# Recognition of a Por secretion system sorting domain by a minibinder

The target is a Por secretion system C-terminal sorting domain-containing protein from Epilithonimonas.

Target sequence: MVTLAADNSGKNGILIYKDNENFIVKSENNLDEVSVYDTVGRLIYISKNAKKEVLINKNNLPEGMYIIKAISRNTTITKKVLK

Starting binder: SNKMIAAIILAILEALFKEFIDYLERKAKEQGDEDGNGPLTDSENKMAIALIDAQEKYRKLAAQ

Computed backbone of the complex, before any changes:
């Protein structure tokens, strides 16, 4: 199990990290949108369900750096995550 | 046609996005960030959002 506690916002209570199976987005408030973009900026995953936790299975994704966008309470944060 | 022009712009944006990702990967290596999970700076964050928004716009226009 690998847990990385860093995010690029902190101030909005949104935490983006990964474990062996998933990219993980957690938030103190409902997540209005979570999107994942590949190395050329193509949208490969989107969730618009108002949840406080979103799991994105990464097992079938190619190796590379992904950008994860999370929107909550009119705040947008993005984070790079290497698979 | 407008569809063809949008497709050309999208291809340019995808190339720019790839250059941005390559930059982030090089920066992560220089900083010893083996997992590549370090935070983005505010300007990198704004750049990521701007590129994503532009690509989404032109992806829609190219698909019409």
């Amino acid at each position: 199990m690998v847990t990385l506690a860093a995010d690029n916002s902190g101030k909005n209570g949104i935490l983006i990290y990964k474990d062996n199976e998933n990219f993980i987005v957690k938030s103190e408030n409902n997540l209005d949108e979570v999107s994942v973009y590949d190395t050329v900026g193509r949208l490969i995953y989107i969730s618009k369900n108002a949840k406080k936790e979103v799991l994105i299975n990464k097992n079938n994704l190619p190796e590379g750096m992904y950008i994860i966008k999370a929107i909550s309470r009119n705040t947008t944060i993005t984070k790079k995550v290497l698979k | 046609s407008n569809k063809m022009i949008a497709a050309i712009i999208l291809a340019i944006l995808e190339a720019l996005f790839k250059e941005f990702i390559d930059y982030l990967e090089r920066k992560a290596k220089e900083q010893g960030d083996e997992d590549g999970n370090g935070p983005l700076t505010d300007s990198e964050n704004k750049m990521a959002i701007a590129l994503i928004d532009a690509q989404e716009k032109y992806r829609k226009l190219a698909a019409q």

All structures and outcomes here come from a predictive model rather than measurement, and real binding may differ.

## Round 1

The substitutions are F17M+E25F+E34K+D35A. Binder F17 lies against target T39, V40, G41 and I67, E25 meets target M65, and E34 and D35 graze target L82. After these changes, the binder is predicted to bind far more loosely than the starting design, which remains the incumbent. No reliable pose emerges. Losing the broad ring at 17 is one plausible cause.

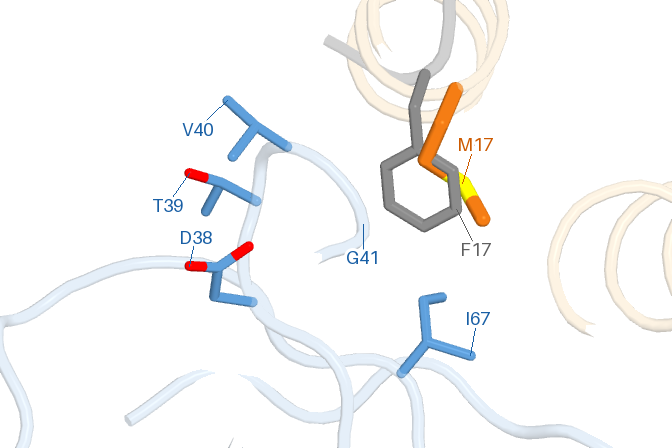
F17M beside target T39, V40, G41 and I67, with the old side chain gray, the new one orange and target residues blue. In every panel, a dashed line is a polar contact in that particular model; the text follows the consensus of the predictions, so the two can differ.

## Round 2

In E25M+G38K, binder E25 starts against target M65, and the G38 backbone hydrogen-bonds to target K80. Predicted affinity is lower than the incumbent's. Both contacts survive, although binder N37 leaves target L4. The loop may need glycine's flexibility.

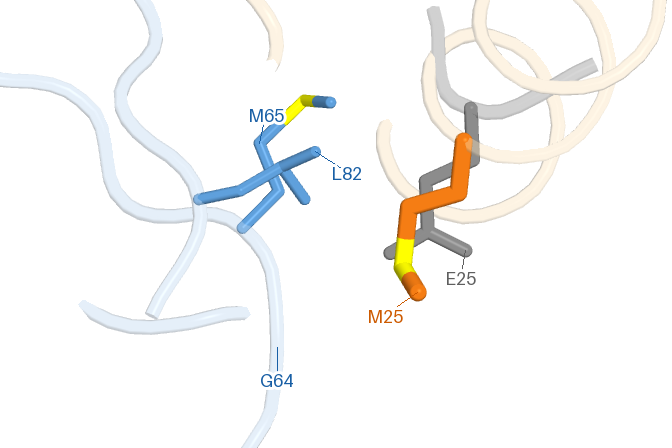
E25M near target G64, M65 and L82.

## Round 3

L24K+N45G+I52F+Q55V replaces binder residues that touch target M65 and K80 (L24), T78 (N45), Y37 (I52), and V40 and G41 (Q55). The variant is expected to bind much less strongly, and its placement is uncertain. Lysine beside target K80 could be repelled, and glycine could loosen the second helix.

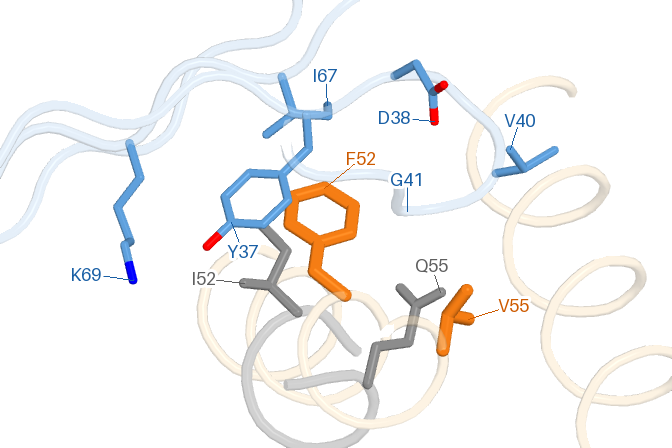
I52F+Q55V among target Y37, V40, G41 and I67.

## Round 4

Next comes L24V+E25I+L40H+Q55R. Binder L24 and E25 share target M65, L40 spans target T78 to K80, and Q55 hydrogen-bonds to the target V40 backbone. The binder is predicted to bind much more loosely, with no dependable pose. Two β-branched residues may strain the first helix, while histidine makes a nonpolar contact more polar.

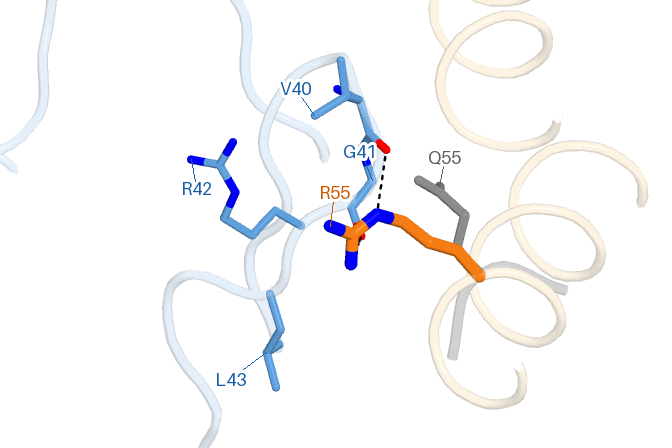
Q55R near target V40, G41 and R42.

## Round 5

K18R+E25A+N37D+Q55M alters binder contacts with target T39 and V40 (a light touch from K18), M65 (E25), L4 and L82 (N37), and V40 and G41 (Q55). Computed affinity falls. Binder R18 rests on target V40, but A25 scarcely reaches M65, and D37 and M55 lose their predecessors' hydrogen bonds to the target backbone. These losses may outweigh the gain.

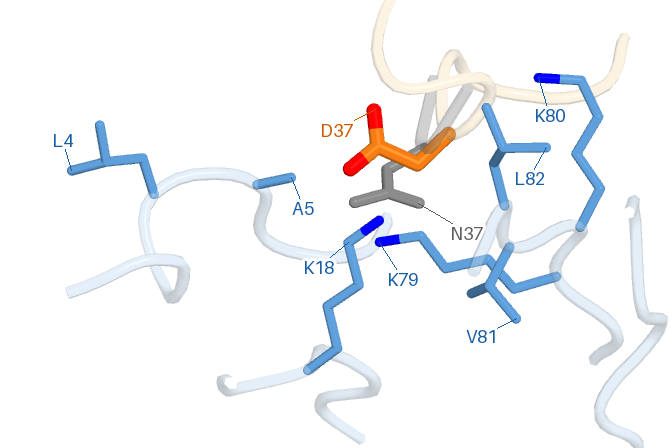
N37D near target L4, K18 and K79 to L82.

## Round 6

E14F+E25Y puts aromatic rings where binder E14 pairs with target R42 and E25 touches target M65. The variant is predicted to bind less strongly. The rings settle on target G41 and L82 respectively. The salt bridge goes and binder F17 slips off target T39, suggesting that added bulk disturbs the fit.

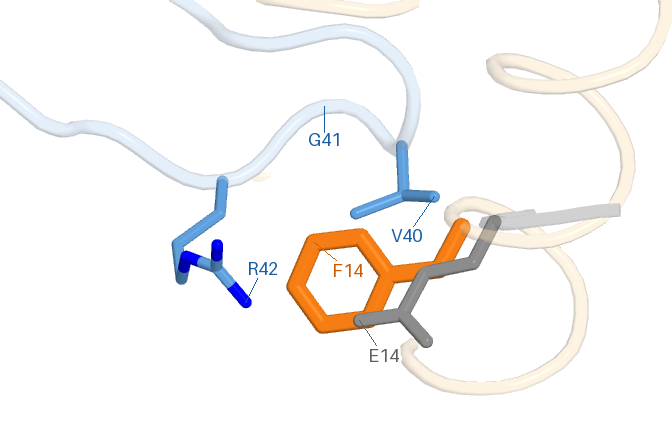
E14F beside target V40, G41 and R42.

## Round 7

E25R+L40Y changes the binder residues lying on target M65 and on target T78 to K80, respectively. Binding is expected to be far looser, and the model cannot place the binder with confidence. Arginine brings positive charge toward a lysine-rich strand, and tyrosine may crowd the loop.

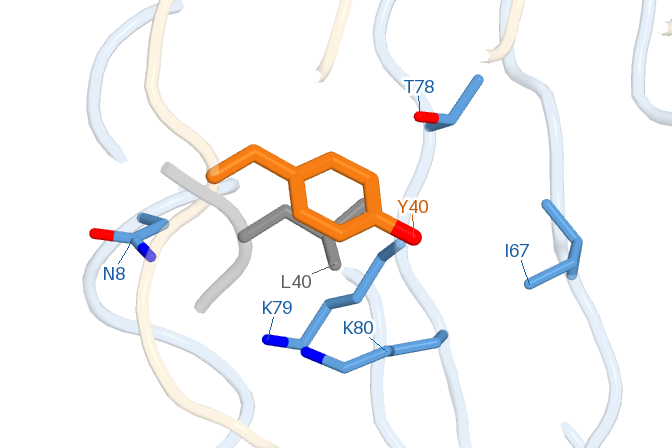
L40Y near target I67, T78, K79 and K80.

## Round 8

In F17H+I52A, binder F17 starts on target T39 to G41 and I67, and I52 on target Y37. Predicted affinity is much lower, and no trustworthy pose results. Both replacements shed nonpolar surface, probably leaving this patch poorly covered.

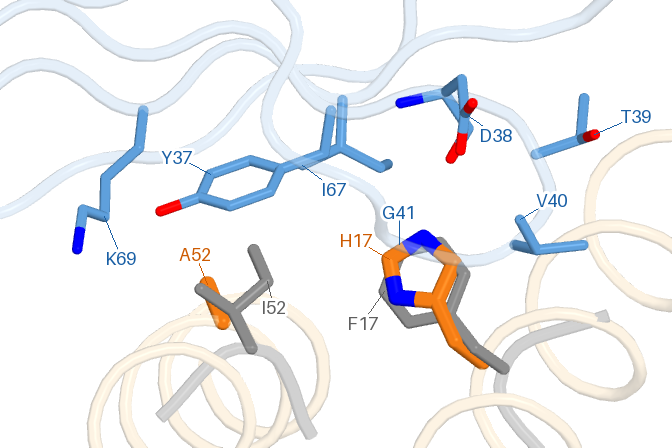
F17H+I52A around target Y37, T39, V40, G41 and I67.

## Round 9

N45H+Q55L concerns the binder's second helix, where N45 hydrogen-bonds to target T78, and Q55 to the target V40 backbone while touching G41. The variant is expected to bind more strongly and becomes the incumbent. Binder H45 keeps the hydrogen bond and also lies against target I77 and T78, L55 stays on G41, and I49 gains K69. Broader packing apparently offsets the lost polar contacts, including binder E14's salt bridge to target R42.

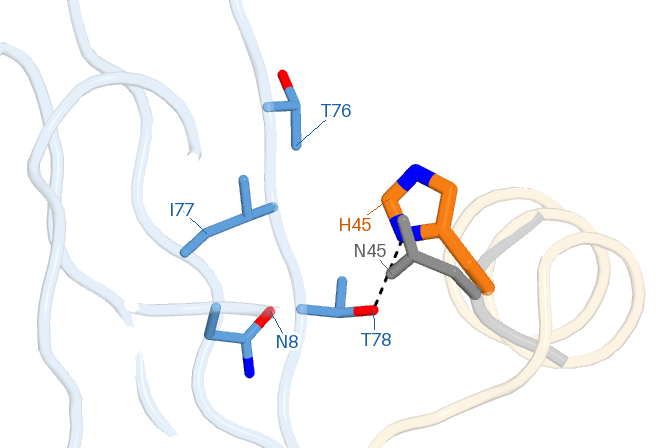
N45H beside target T76, I77 and T78.

## Round 10

E14L+E34Q neutralizes two binder residues that now only brush target V40 and L82, respectively. The binder is predicted to bind far more loosely. The new side chains remain peripheral, while the second helix trades contacts, with L55 leaving target G41 and I52 gaining target I67 and K69. The contacts do not readily explain so large a drop.

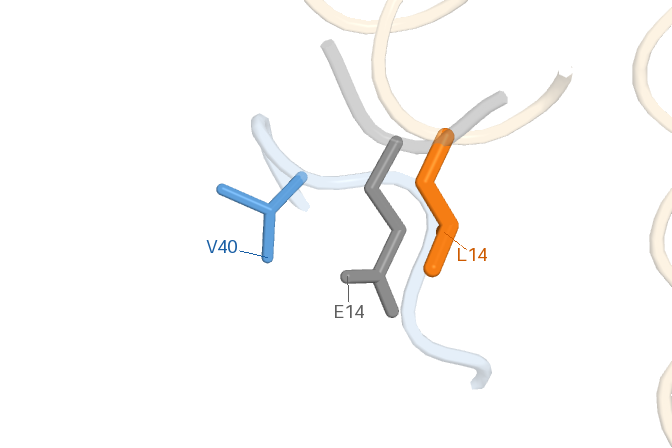
E14L near target V40.

## Round 11

F17L+E25S shrinks binder F17, on target T39 to G41, and E25, on target M65. Modelled affinity is much lower, with no convincing pose. Leucine preserves hydrophobicity, so the ring's shape may matter, although serine could also weaken the helix.

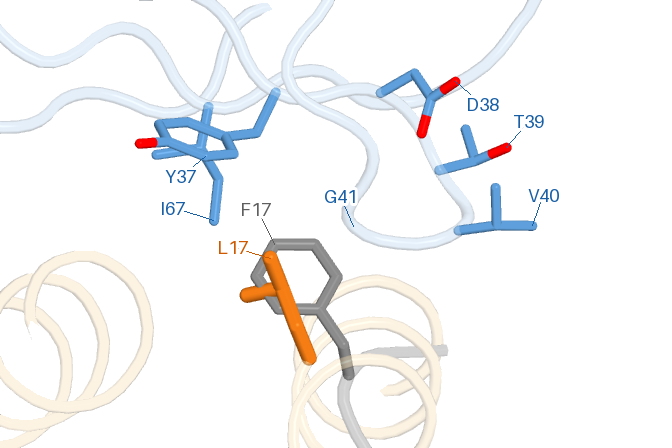
F17L facing target T39, V40, G41 and I67.

## Round 12

I21Y+E25L+N37L+I49V alters binder contacts with target T39 and I67 (I21), M65 (E25), V81 (N37), and K69 and T78 (I49). The variant is predicted to bind less strongly. Binder Y21 hydrogen-bonds to the target M65 backbone but leaves I67, and L37 adds target K18. Binder L25 and V49 make only glancing contact, so thinner packing may be responsible.

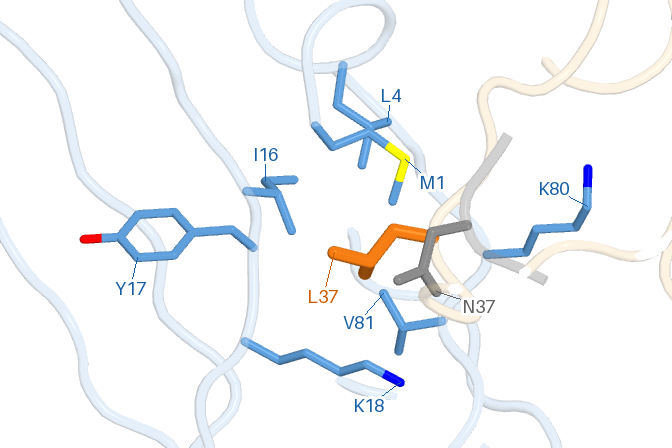
N37L near target L4, K18, K80 and V81.

## Round 13

In A11S+E19S+D22N+N37D, only binder N37 starts with a steady contact, on target V81. The binder is predicted to bind more tightly, and all four substitutions are carried forward. Binder D37 keeps V81, forms a salt bridge with target K18, and hydrogen-bonds through its own backbone to K79 and also to the L82 backbone. It is the likeliest contributor, though it is not tested alone and made none of these bonds in round 5.

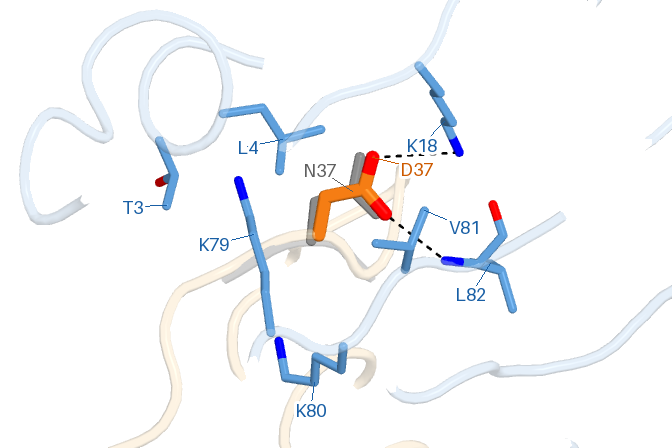
N37D among target K18, K79, V81 and L82.

## Round 14

P39E+L55M replaces binder P39, which skims target K80, and L55, which rests on target G41. Predicted affinity is lower. Binder M55 keeps its contact, but the loop's hydrogen bonds rearrange and L40 loses target T78. Proline may help hold the loop in shape.

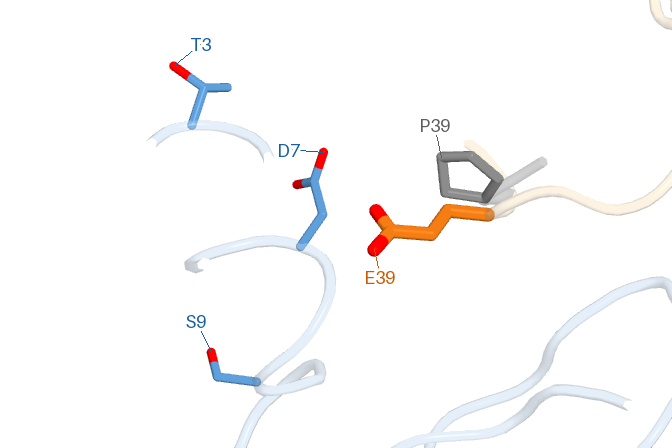
P39E near target T3, D7 and S9.

## Round 15

The substitutions are K18D+A28Q+A48L+E56A. Binder K18 touches target V40, A28 grazes target K80, and the other two lack steady contacts. The variant is expected to bind far less strongly. Binder D18 loses V40, L48 reaches target I67, and the pose shifts, taking I21 off I67 and L24 off target M65. The larger residues may wedge the first helix away.

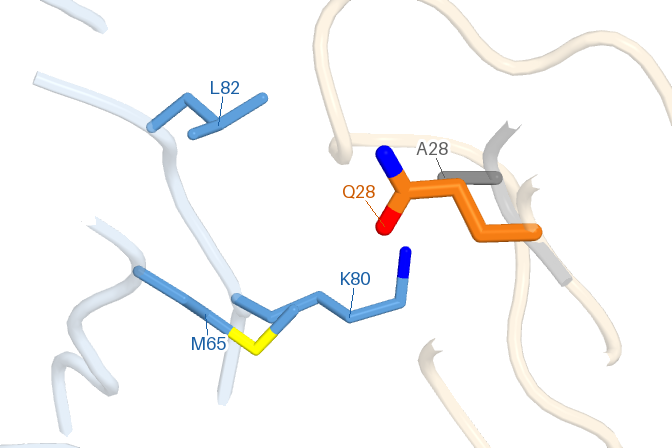
A28Q near target M65, K80 and L82.

## Round 16

L40I+E56F changes binder L40, on target T78 and K80, and E56, which has no steady partner. Modelled binding is much looser. Isoleucine retains both contacts, F56 finds none, and binder D37 leaves target V81. These small differences leave the drop largely unexplained.

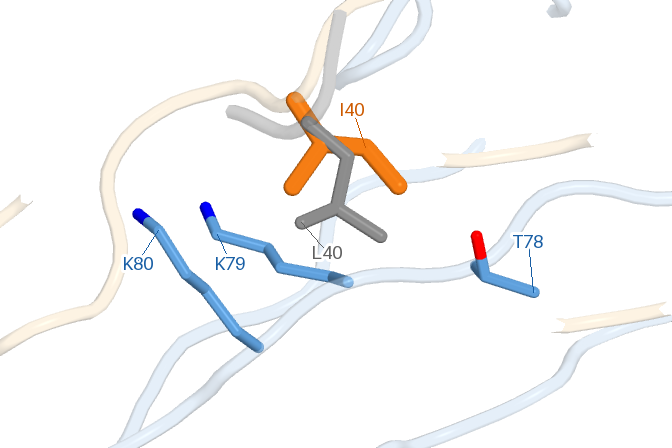
L40I against target T78, K79 and K80.

## Round 17

In F17Y+A28S+L40I+E56Q, binder F17 initially covers target T39 to G41, A28 brushes K80, L40 meets T78 and K80, and E56 is free. Predicted affinity is similar, and the incumbent stays. Binder Y17 keeps the ring's packing and hydrogen-bonds to the target D38 backbone, while S28 bonds to K80. These gains may balance costs such as binder L55 leaving target G41. L40I appears tolerable in this company.

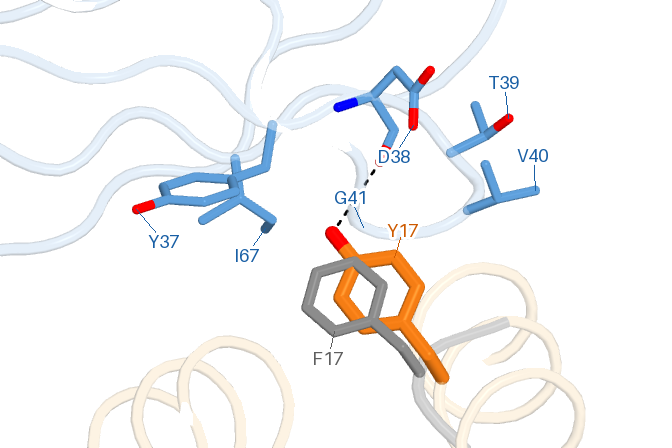
F17Y beside target D38, T39, V40 and G41.

## Round 18

D37E+L40F+I49L+R59K alters binder D37, anchored at target K18, K79, V81 and L82, L40 and I49, both on target T78, and R59, hydrogen-bonded to the target V40 and G41 backbone. The variant is computed to bind less strongly. Binder F40 and L49 touch more residues, but E37 and K59 lose the polar bonds. Glutamate keeps the charge yet may be too long for this site.

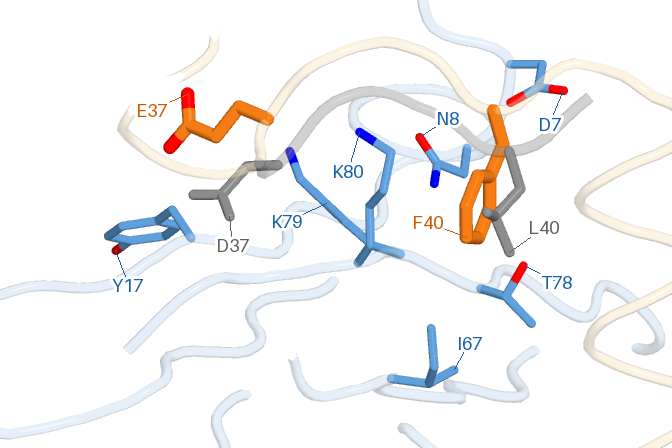
D37E+L40F near target I67, T78, K79 and K80.

## Round 19

E25M+R59E replaces binder E25, on target M65, and R59, which bonds to the target V40 and G41 backbone and lies against R42. The binder is expected to bind more tightly and becomes the incumbent. Binder M25 stays on M65, E59 only skims R42, and G38 now pairs backbone to backbone with target K80. Methionine plausibly suits its nonpolar partner, and glutamate may ease repulsion near R42. Neither earns sole credit, and E25M was part of a predicted loss in round 2.

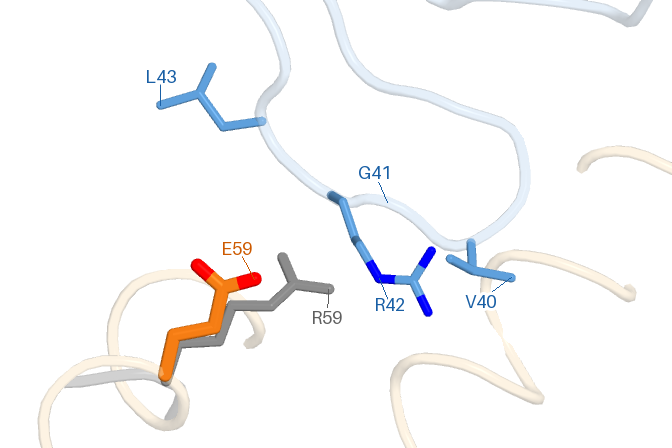
R59E near target V40, G41 and R42.

## What the predictions favor

The best design carries A11S+E19S+D22N+E25M+N37D+N45H+Q55L+R59E. It has a confidently modelled interface and is predicted to bind far more strongly than the starting design.

Final binder: SNKMIAAIILSILEALFKSFINYLMRKAKEQGDEDGDGPLTDSEHKMAIALIDALEKYEKLAAQ

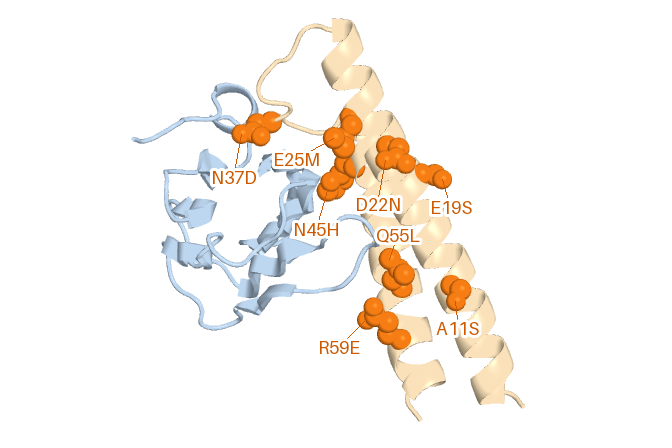
The final complex, with the target pale blue, the binder pale orange and side chains that differ from the start as orange spheres.

The predictions favor nonpolar coverage of target T39 to G41, M65 and I67 by the binder's first helix. Position 17 suits phenylalanine, with tyrosine apparently tolerated, and I21, L24 and M25 extend the surface. On the second helix, H45 combines packing with a hydrogen bond to target T78, while I49, I52 and L55 cover target K69, Y37 and G41, respectively.

In the binder's loop, they favor a short acidic side chain at 37, reaching target K18 and the L82 backbone. G38 pairs with the target K80 backbone, P39 may steady the loop, and position 40 suits an aliphatic residue such as leucine. A salt bridge to target R42 appears dispensable.

Because every round combines substitutions, the cautions are inferences. The predictions argue against methionine, leucine or histidine at binder position 17, rings at 40, longer or nonpolar side chains at 37, and added bulk at 28 and 48 together.